# Side-chain changes in a nanobody against a carrier domain-containing protein

The nanobody covers a largely helical surface of its target, a carrier domain-containing protein, where exposed leucines lie among acidic residues and arginines.

Target sequence: MNASDARAAVLAAIDEVAPDVDTGTIDTGSRLRQDLELDSLDFLRLLEILTESTGVDTREDDYPGLVTVQQLIDHVAARG

Starting nanobody: EVQLVESGGGLVQPGGSLTLSCAASGSISNFLLTAWYRQAPGKKRELVAGIFRSGWIDYMDSVKGRFTISRDNAKNSVYLQMNSLRAEDTAVYYCAAGDSSSKSPLPIYWGQGTLVTVSS

Backbone model:
């Protein structure tokens, strides 16, 4: 899918997992764990939501490379 | 349905050590994540350490170098070795697991908790 659609899907998923995060002003260089404070269970829930919304299946080998919001967007765009 | 039972909590002096154990009623080899969370009175629950099925390990910054998470798939158990304990480590510690099953939302199992008190 294109980058704009992937971005919208990722921001909507973050808003669902962590409604206290302001996705309207988010810097996509933000780190999911350190900057958005999404813990390991939040991360798994985030991936589940994206699979439901985009059909993208994320392999466990991909997890270490999904550090920032932008990396997650790129991951979804490349596979969706 | 998987049940998780924590044990090993207790009263310990600052600088001391404890080992927490989490026994699962079924196989843990297929869980995407097994983890220890803790909650002190008046604070929100926080991740202490998690171990992904791949072996990737996530620690909160304040416990790095002091705590070690491990798992034994043959015993269906997850462990937290806690060394150099501090008063701020006082909390109820919970075992948690994220199941890889096809159910949606992702099934998350929690134990009942074991109390760790670090007091001089």
């Amino acid at each position: 899918m294109n980058a704009s659609d992937a971005r919208a899907a990722v921001l909507a998923a973050i808003d669902e997992v962590a409604p206290d995060v302001d996705t309207g002003t988010i810097d996509t260089g933000s780190r999911l764990r350190q900057d958005l404070e999404l813990d390991s269970l939040d991360f798994l829930r985030l991936l589940e939501i994206l699979t439901e919304s985009t059909g993208v299946d994320t392999r466990e080998d991909d997890y270490p490379g999904l550090v920032t919001v932008q990396q997650l967007i790129d991951h979804v765009a490349a596979r969706g | 349905e998987v049940q998780l039972v924590e044990s090993g909590g207790g009263l310990v002096q600052p600088g001391g050590s404890l080992t927490l154990s989490c026994a699962a009623s079924g196989s843990i080899s297929n869980f995407l994540l097994t983890a220890w969370y803790r909650q002190a009175p008046g604070k929100k629950r926080e991740l202490v350490a998690g171990i992904f099925r791949s072996g990737w390990i996530d620690y909160m910054d304040s416990v790095k170098g002091r705590f070690t998470i491990s798992r034994d798939n043959a015993k269906n158990s997850v462990y937290l070795q806690m060394n150099s304990l501090r008063a701020e480590d006082t909390a109820v510690y919970y075992c948690a697991a994220g199941d890889s099953s096809s159910k949606s939302p992702l099934p998350i199992y929690w134990g009942q908790g074991t109390l760790v008190t670090v007091s001089s």

Numbering is sequential along each chain and follows no antibody scheme. The site includes target L41, L44, Y63 and P64, together with polar S40 and charged R33, D39, E48, E52 and E60. All structures and outcomes here are computed rather than measured. Each round changes the current lead, the best nanobody so far.

## Round 1: P105->G

Binder P105, in CDR3, grazes target R45 and E48. For predicted binding, P105->G is inconsequential. Glycine only brushes E48, binder S104 and L106 lose their hydrogen bonds to it, and binder W56 leaves target P64, all without evident cost. The starting design remains the current lead.

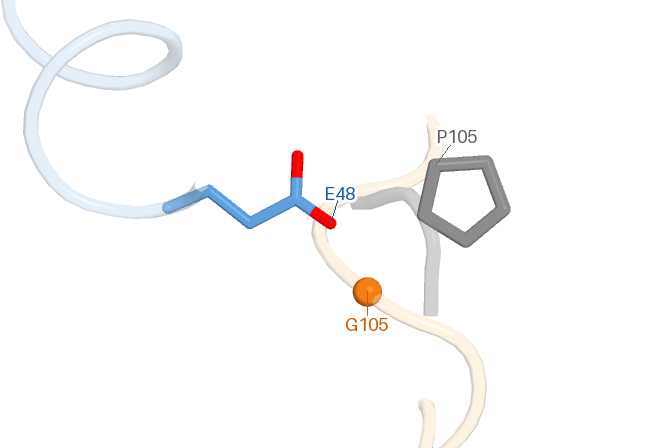
P105->G beside target E48, with the old binder laid onto the new pose (old side chain gray, new orange, target blue). The close-ups each come from a single predicted structure, whose polar contacts are dashed; the text counts only contacts that most of the models share.

## Round 2: S54->L

Binder S54, in CDR2, makes marginal contact with target E60. Taken alone, the S54->L variant is predicted to bind more tightly than the current lead. Leucine packs against target E60 and D61, probably reaching nonpolar parts of these acids that serine is too short to cover. The change is carried forward.

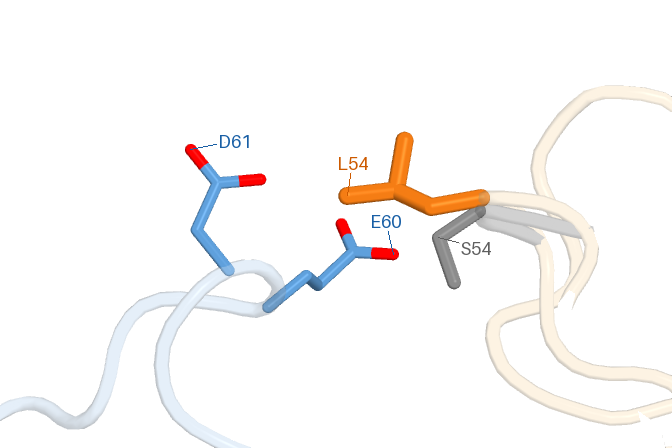
S54->L with target E60 and D61.

## Round 3: I28->V and G98->A

Neither binder I28 (CDR1) nor G98 (CDR3) contacts the target steadily. Computed against the current lead, the pair of changes is positive for binding. V28 stays off the interface, A98 lightly touches target L41 and L44, and binder L32 leaves L44. Alanine may fill a small gap or stiffen the loop base, but neither change is isolated. Both are carried forward.

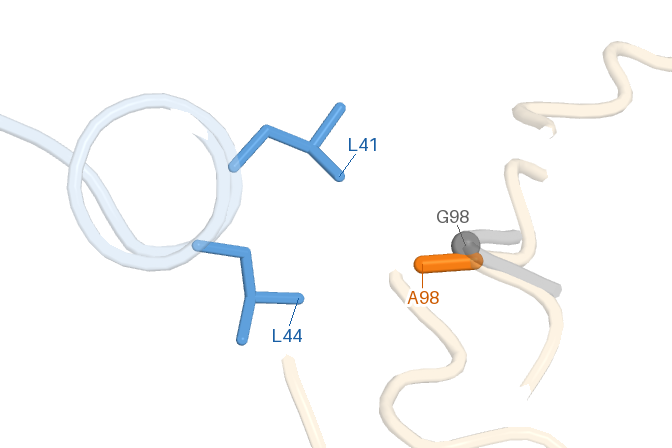
G98->A with target L41 and L44.

## Round 4: L32->A and D99->V

Binder L32 (CDR1) rests against target E60, while D99 (CDR3) has no stable target partner. Following these changes, predicted affinity falls sharply relative to the current lead. A32 only grazes target L44. Binder F52 and the backbone of R53 and L54 now engage E60, but R53 loses its salt bridge there. Packing of binder L54 on target D61, and of binder D58 on target R33, also disappears. The pair is discarded.

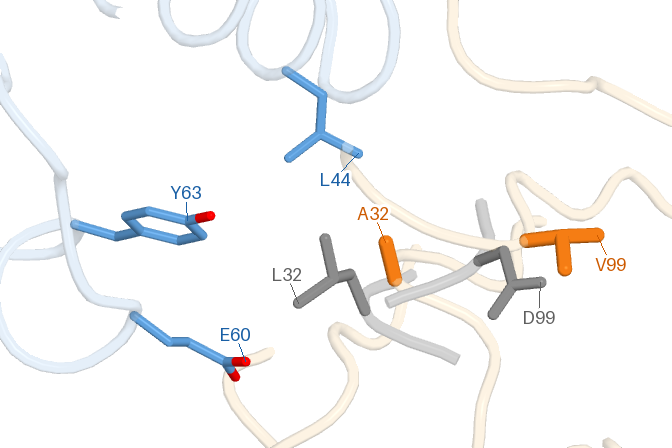
L32->A and D99->V with target L44, E60 and Y63.

## Round 5: L32->A and I108->T

Binder L32 contacts target E60, and binder I108 (CDR3) contacts target L41. For modelled binding, the combination is very harmful. Threonine still packs against L41, while the contact shifts of round 4 recur, which points toward the shared L32->A. Neither change is kept.

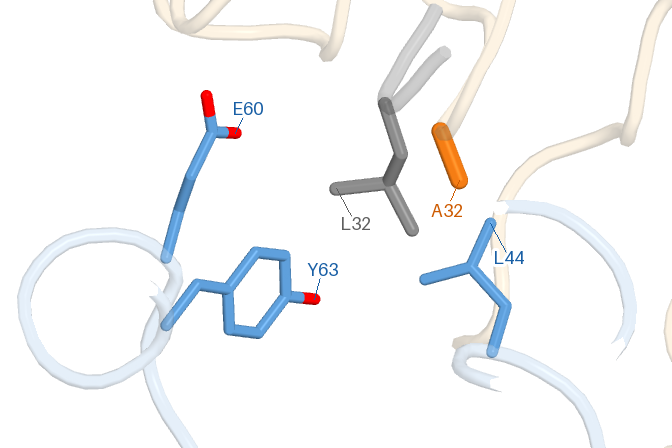
L32->A with target L44, E60 and Y63.

## Round 6: S104->R

Binder S104, in CDR3, hydrogen-bonds to target E48 and E52. On its own, the S104->R variant is expected to bind about as tightly as the current lead. Arginine packs against E48 and forms salt bridges with both glutamates, but the cost of desolvating and ordering it may cancel the gain. Serine stays.

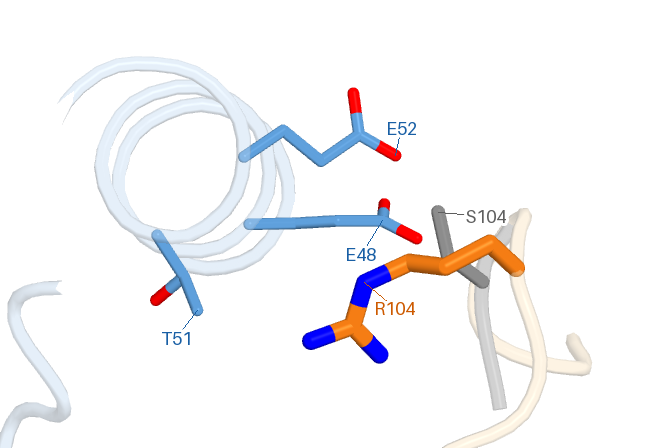
S104->R with target E48, T51 and E52.

## Round 7: L32->F and L54->E

Both binder leucines lie against target E60, and L54 also covers target D61. Compared with the current lead, the computed outcome is strongly negative. The variant cannot be placed reliably on the target. Glutamate may be repelled by the two acids, and phenylalanine may crowd the site, but their effects cannot be separated. Both are dropped.

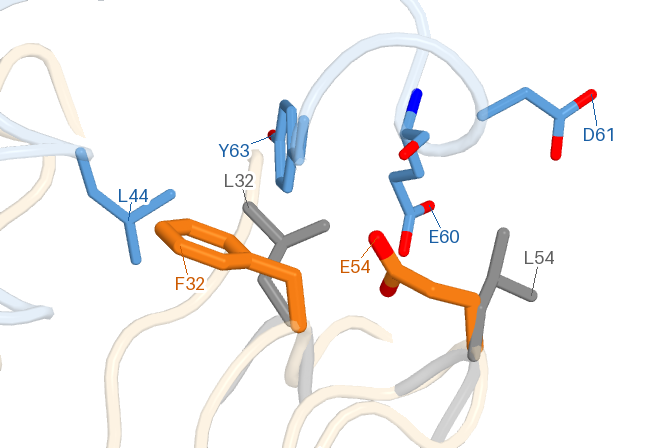
L32->F and L54->E laid onto the earlier design's pose, with target L44, E60, D61 and Y63.

## Round 8: L32->A

Binder L32, which packs against target E60, is now shortened without a second change. Predicted affinity decreases greatly from that of the current lead. A32 skims target L44, and CDR2 again gains backbone hydrogen bonds to E60 while losing its salt bridge there and its packing on target D61. Lost leucine bulk is a plausible cause, and this change could by itself account for rounds 4 and 5. Leucine is retained.

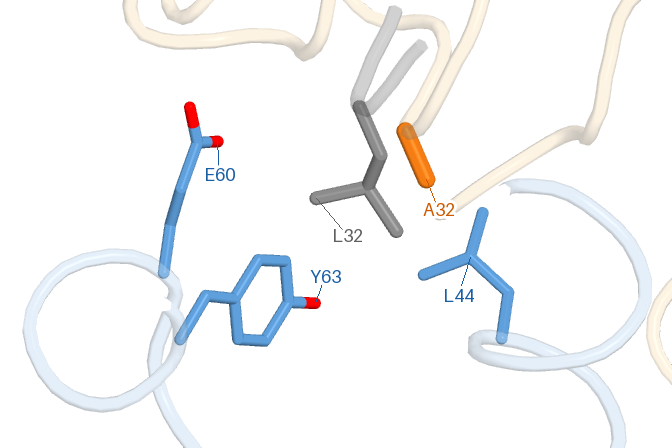
L32->A near target L44, E60 and Y63.

## Round 9: P105->G

Binder P105 still grazes target R45 and E48, now in a design carrying V28, L54 and A98. For predicted binding, P105->G is very harmful here. Glycine brushes target E48 and E52. Elsewhere, CDR2 rearranges as in round 8, and binder L32 leaves target E60. Given round 1, added loop flexibility seems to carry a cost that depends on the rest of the binder. Proline stays.

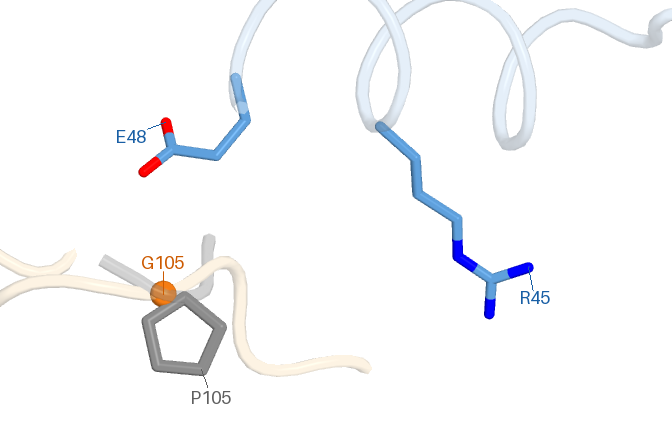
P105->G with target R45 and E48.

## Round 10: L33->F and D58->H

Binder L33 (CDR1) sits against target S40, L41 and L44. Binder D58 (CDR2) packs and forms a salt bridge with target R33, and hydrogen-bonds to S40. The double variant is expected to bind far less tightly than the current lead. No dependable pose emerges. Phenylalanine may be too bulky and histidine lacks the negative charge, so either could be responsible. Neither is adopted.

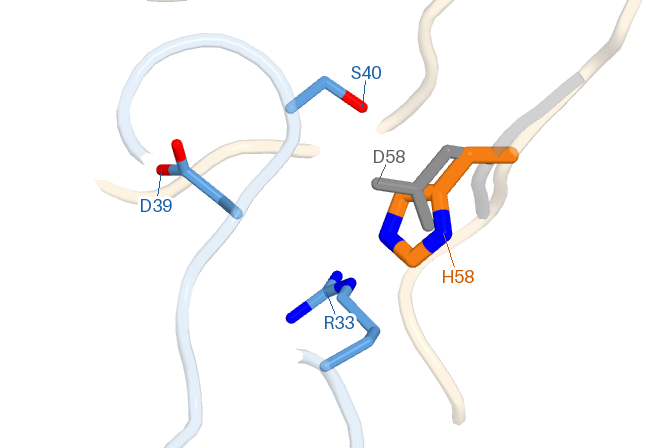
D58->H laid onto the earlier design's pose, with target R33, D39 and S40.

## Round 11: N30->S and W56->G

Binder N30 (CDR1) has no steady target contact, whereas W56 (CDR2) covers target Y63 and P64. Against the current lead, the computed outcome is flat. S30 stays off the target, and the G56 backbone hydrogen-bonds to target E60. The shifts around E60 seen in round 9 recur, so they do not by themselves explain a penalty. The new hydrogen bond may compensate. The current lead is unchanged.

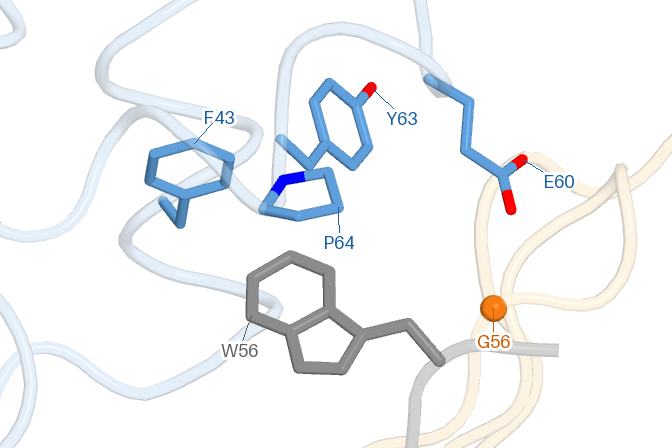
W56->G with target F43, E60, Y63 and P64.

## Round 12: D99->V and P105->G

In CDR3, D99 makes no lasting target contact, and P105 skims target R45 and E48. After both changes, modelled affinity drops far below that of the current lead. V99 finds no partner, the G105 backbone hydrogen-bonds to E48, and contacts around target E60 shift as in round 9. That round suggests glycine is enough to cause the loss. The pair is set aside.

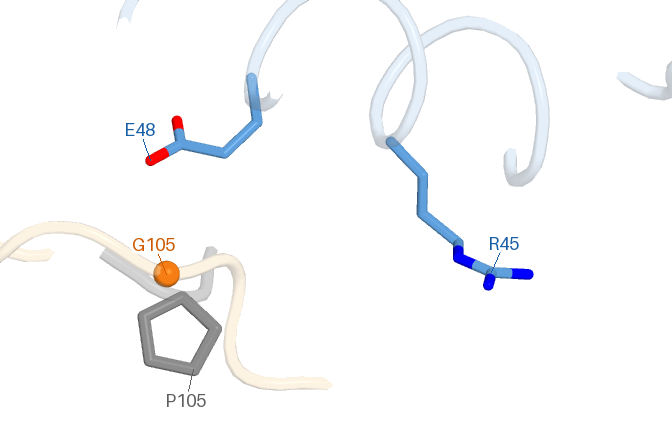
P105->G beside target R45 and E48.

## Round 13: S102->P

Binder S102, in CDR3, does not consistently touch the target. For predicted binding, S102->P makes little difference. Proline gains no contact either, and the loop apparently tolerates its restricted backbone. The change is not kept.

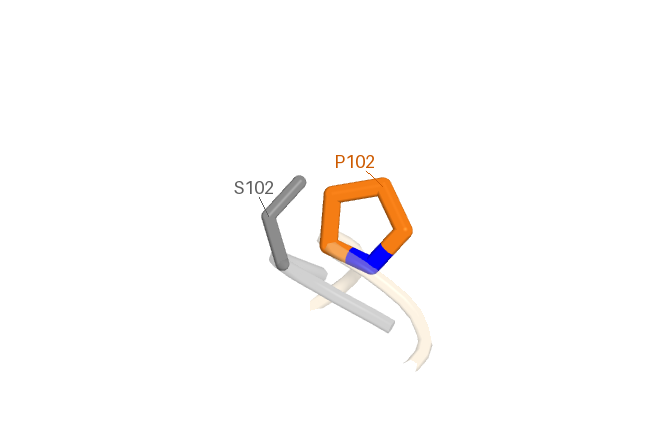
S102->P, with no target residue close enough to be drawn.

## Round 14: K103->H and P105->Y

Binder K103 and P105, both in CDR3, lightly touch target E48, and P105 also grazes target R45. By prediction, this variant may well bind as tightly as the current lead. H103 packs against target D57 and the Y105 backbone hydrogen-bonds to E48, while binder S104 loses its bond to E48. Gains and losses may balance, and proline appears replaceable in this pairing. The current lead stands.

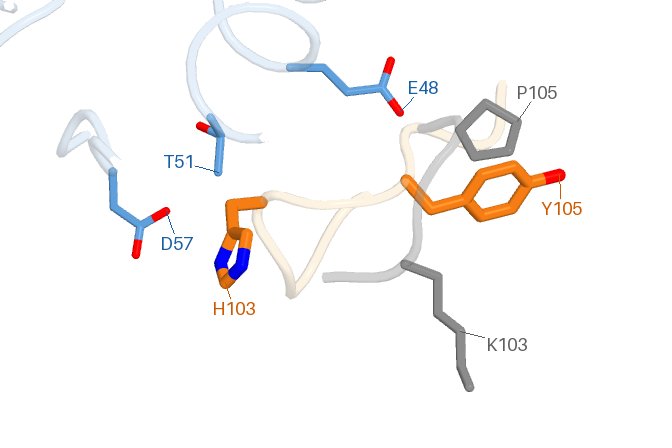
K103->H and P105->Y with target E48, T51 and D57, the old binder laid onto the new pose.

## Round 15: D58->L and L106->N

Binder D58 engages target R33 and S40. Binder L106 (CDR3) lies against target L44 and makes a backbone hydrogen bond to target E48. Computed against the current lead, the pair is strongly negative for binding. No reliable binding geometry is found. Removing a charge partner for R33, placing a polar amide beside L44, or both could be the cause. Neither change is retained.

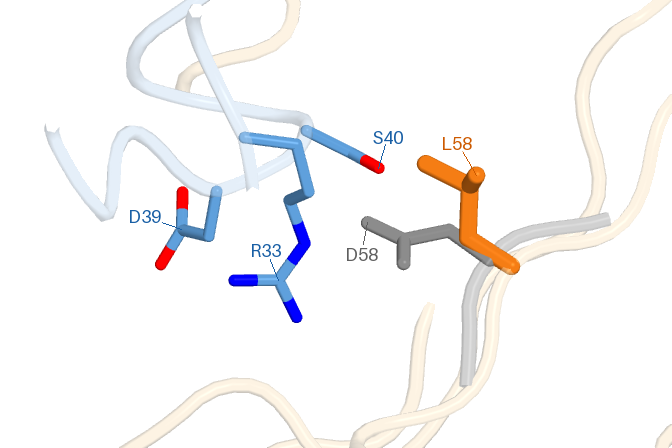
D58->L laid onto the earlier design's pose, with target R33, D39 and S40.

## Round 16: L32->Y and W56->I

Binder L32 touches target E60, and binder W56 rests on target Y63 and P64. With the current lead as reference, predicted affinity decreases. Y32 packs against target L44 instead, while I56 keeps P64, leaves Y63 and joins several CDR2 residues in new contacts with E60. The salt bridge to E60 and packing on target D61 and R33 are lost. The new side chains may fit less well, though neither is isolated. Both are discarded.

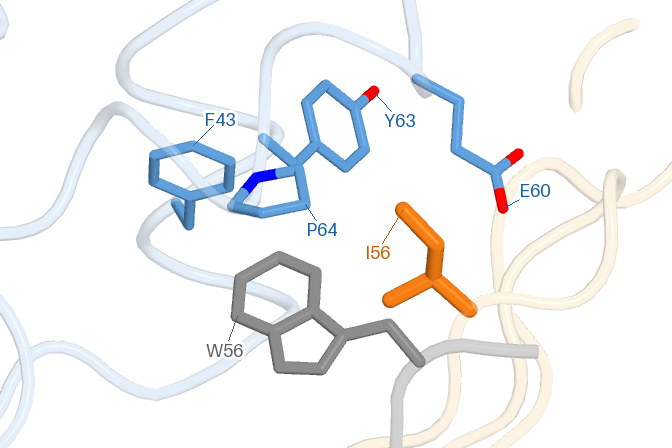
W56->I with target F43, E60, Y63 and P64.

## Round 17: L54->Y

Binder L54 packs against target E60 and D61. For modelled binding, L54->Y is harmful. Tyrosine lies on target Y63 and P64 instead, and binder S104 loses its hydrogen bond to target E48. The ring probably fits the leucine site poorly and moves to a patch that binder W56 already covers. Leucine stays.

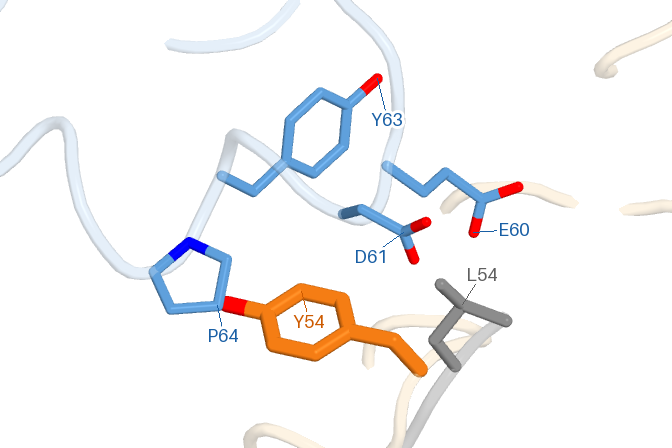
L54->Y with target E60, D61, Y63 and P64.

## Round 18: K103->G and P105->G

Binder K103 brushes target E48, and binder P105 brushes target R45 and E48. The double glycine variant is predicted to bind much less tightly than the current lead. G103 has no steady contact, the G105 backbone bonds to E48, and binder L106 gains R45. The salt bridge to target E60 is again lost, along with packing by binder L32 on E60 and binder L54 on target D61. An overly flexible CDR3 is a plausible cause. The pair is not kept.

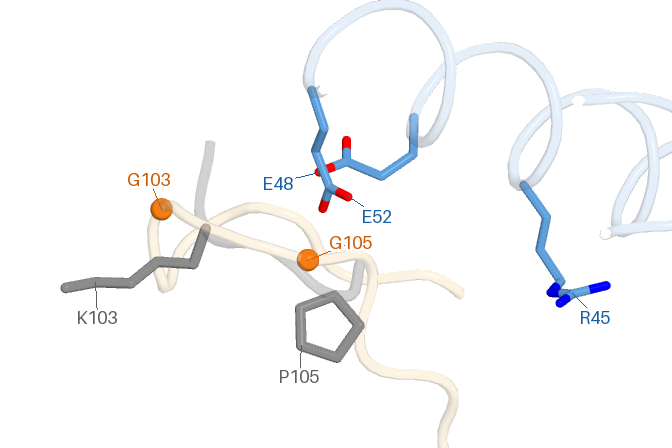
P105->G and K103->G with target R45, E48 and E52.

## The final design and what the target favors

The best design is that of round 3, carrying I28->V, S54->L and G98->A. It is predicted to bind far better than the start, through a confidently modelled interface.

Final nanobody: EVQLVESGGGLVQPGGSLTLSCAASGSVSNFLLTAWYRQAPGKKRELVAGIFRLGWIDYMDSVKGRFTISRDNAKNSVYLQMNSLRAEDTAVYYCAAADSSSKSPLPIYWGQGTLVTVSS

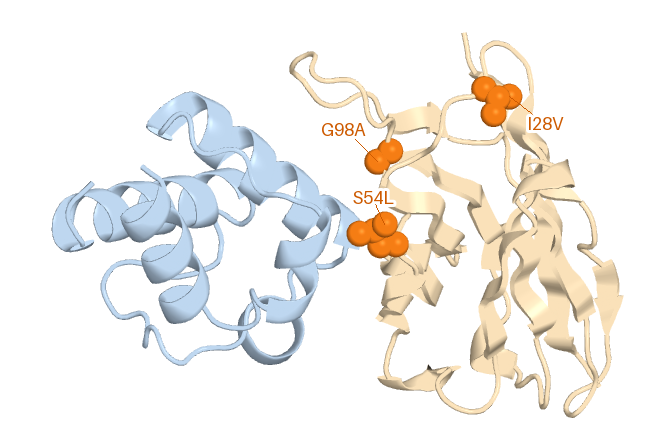
The final complex, with the target pale blue, the binder pale orange and side chains that differ from the start as orange spheres.

The predictions favor a hydrophobic center, with binder L33, F52, L106, I108 and W110 covering the patch formed by target L41 and L44. Framework Y37 and L47 meet target D39, although neither is varied. Polar partners surround this center: binder D58 pairs with target R33 and S40, binder R53 with target E60, and binder S104 with target E48 and E52, where arginine does no better than serine.

Beside target E60 and D61, the predictions favor medium-sized aliphatic side chains despite the acidic surface. Leucine outperforms serine and tyrosine at binder position 54, and alanine at position 32. Binder V28 and A98 are favored as a pair. Position 102 accepts proline, and W56 can give way to glycine, at least alongside N30->S.

The predictions argue against shortening binder L32 and, once the three retained changes are present, against glycine at 105. On evidence from paired changes only, they also disfavor aromatic residues at 32 or 33, an acid at 54, a polar residue at 106 and replacement of D58. A new hydrogen bond or salt bridge does not by itself signal better predicted binding.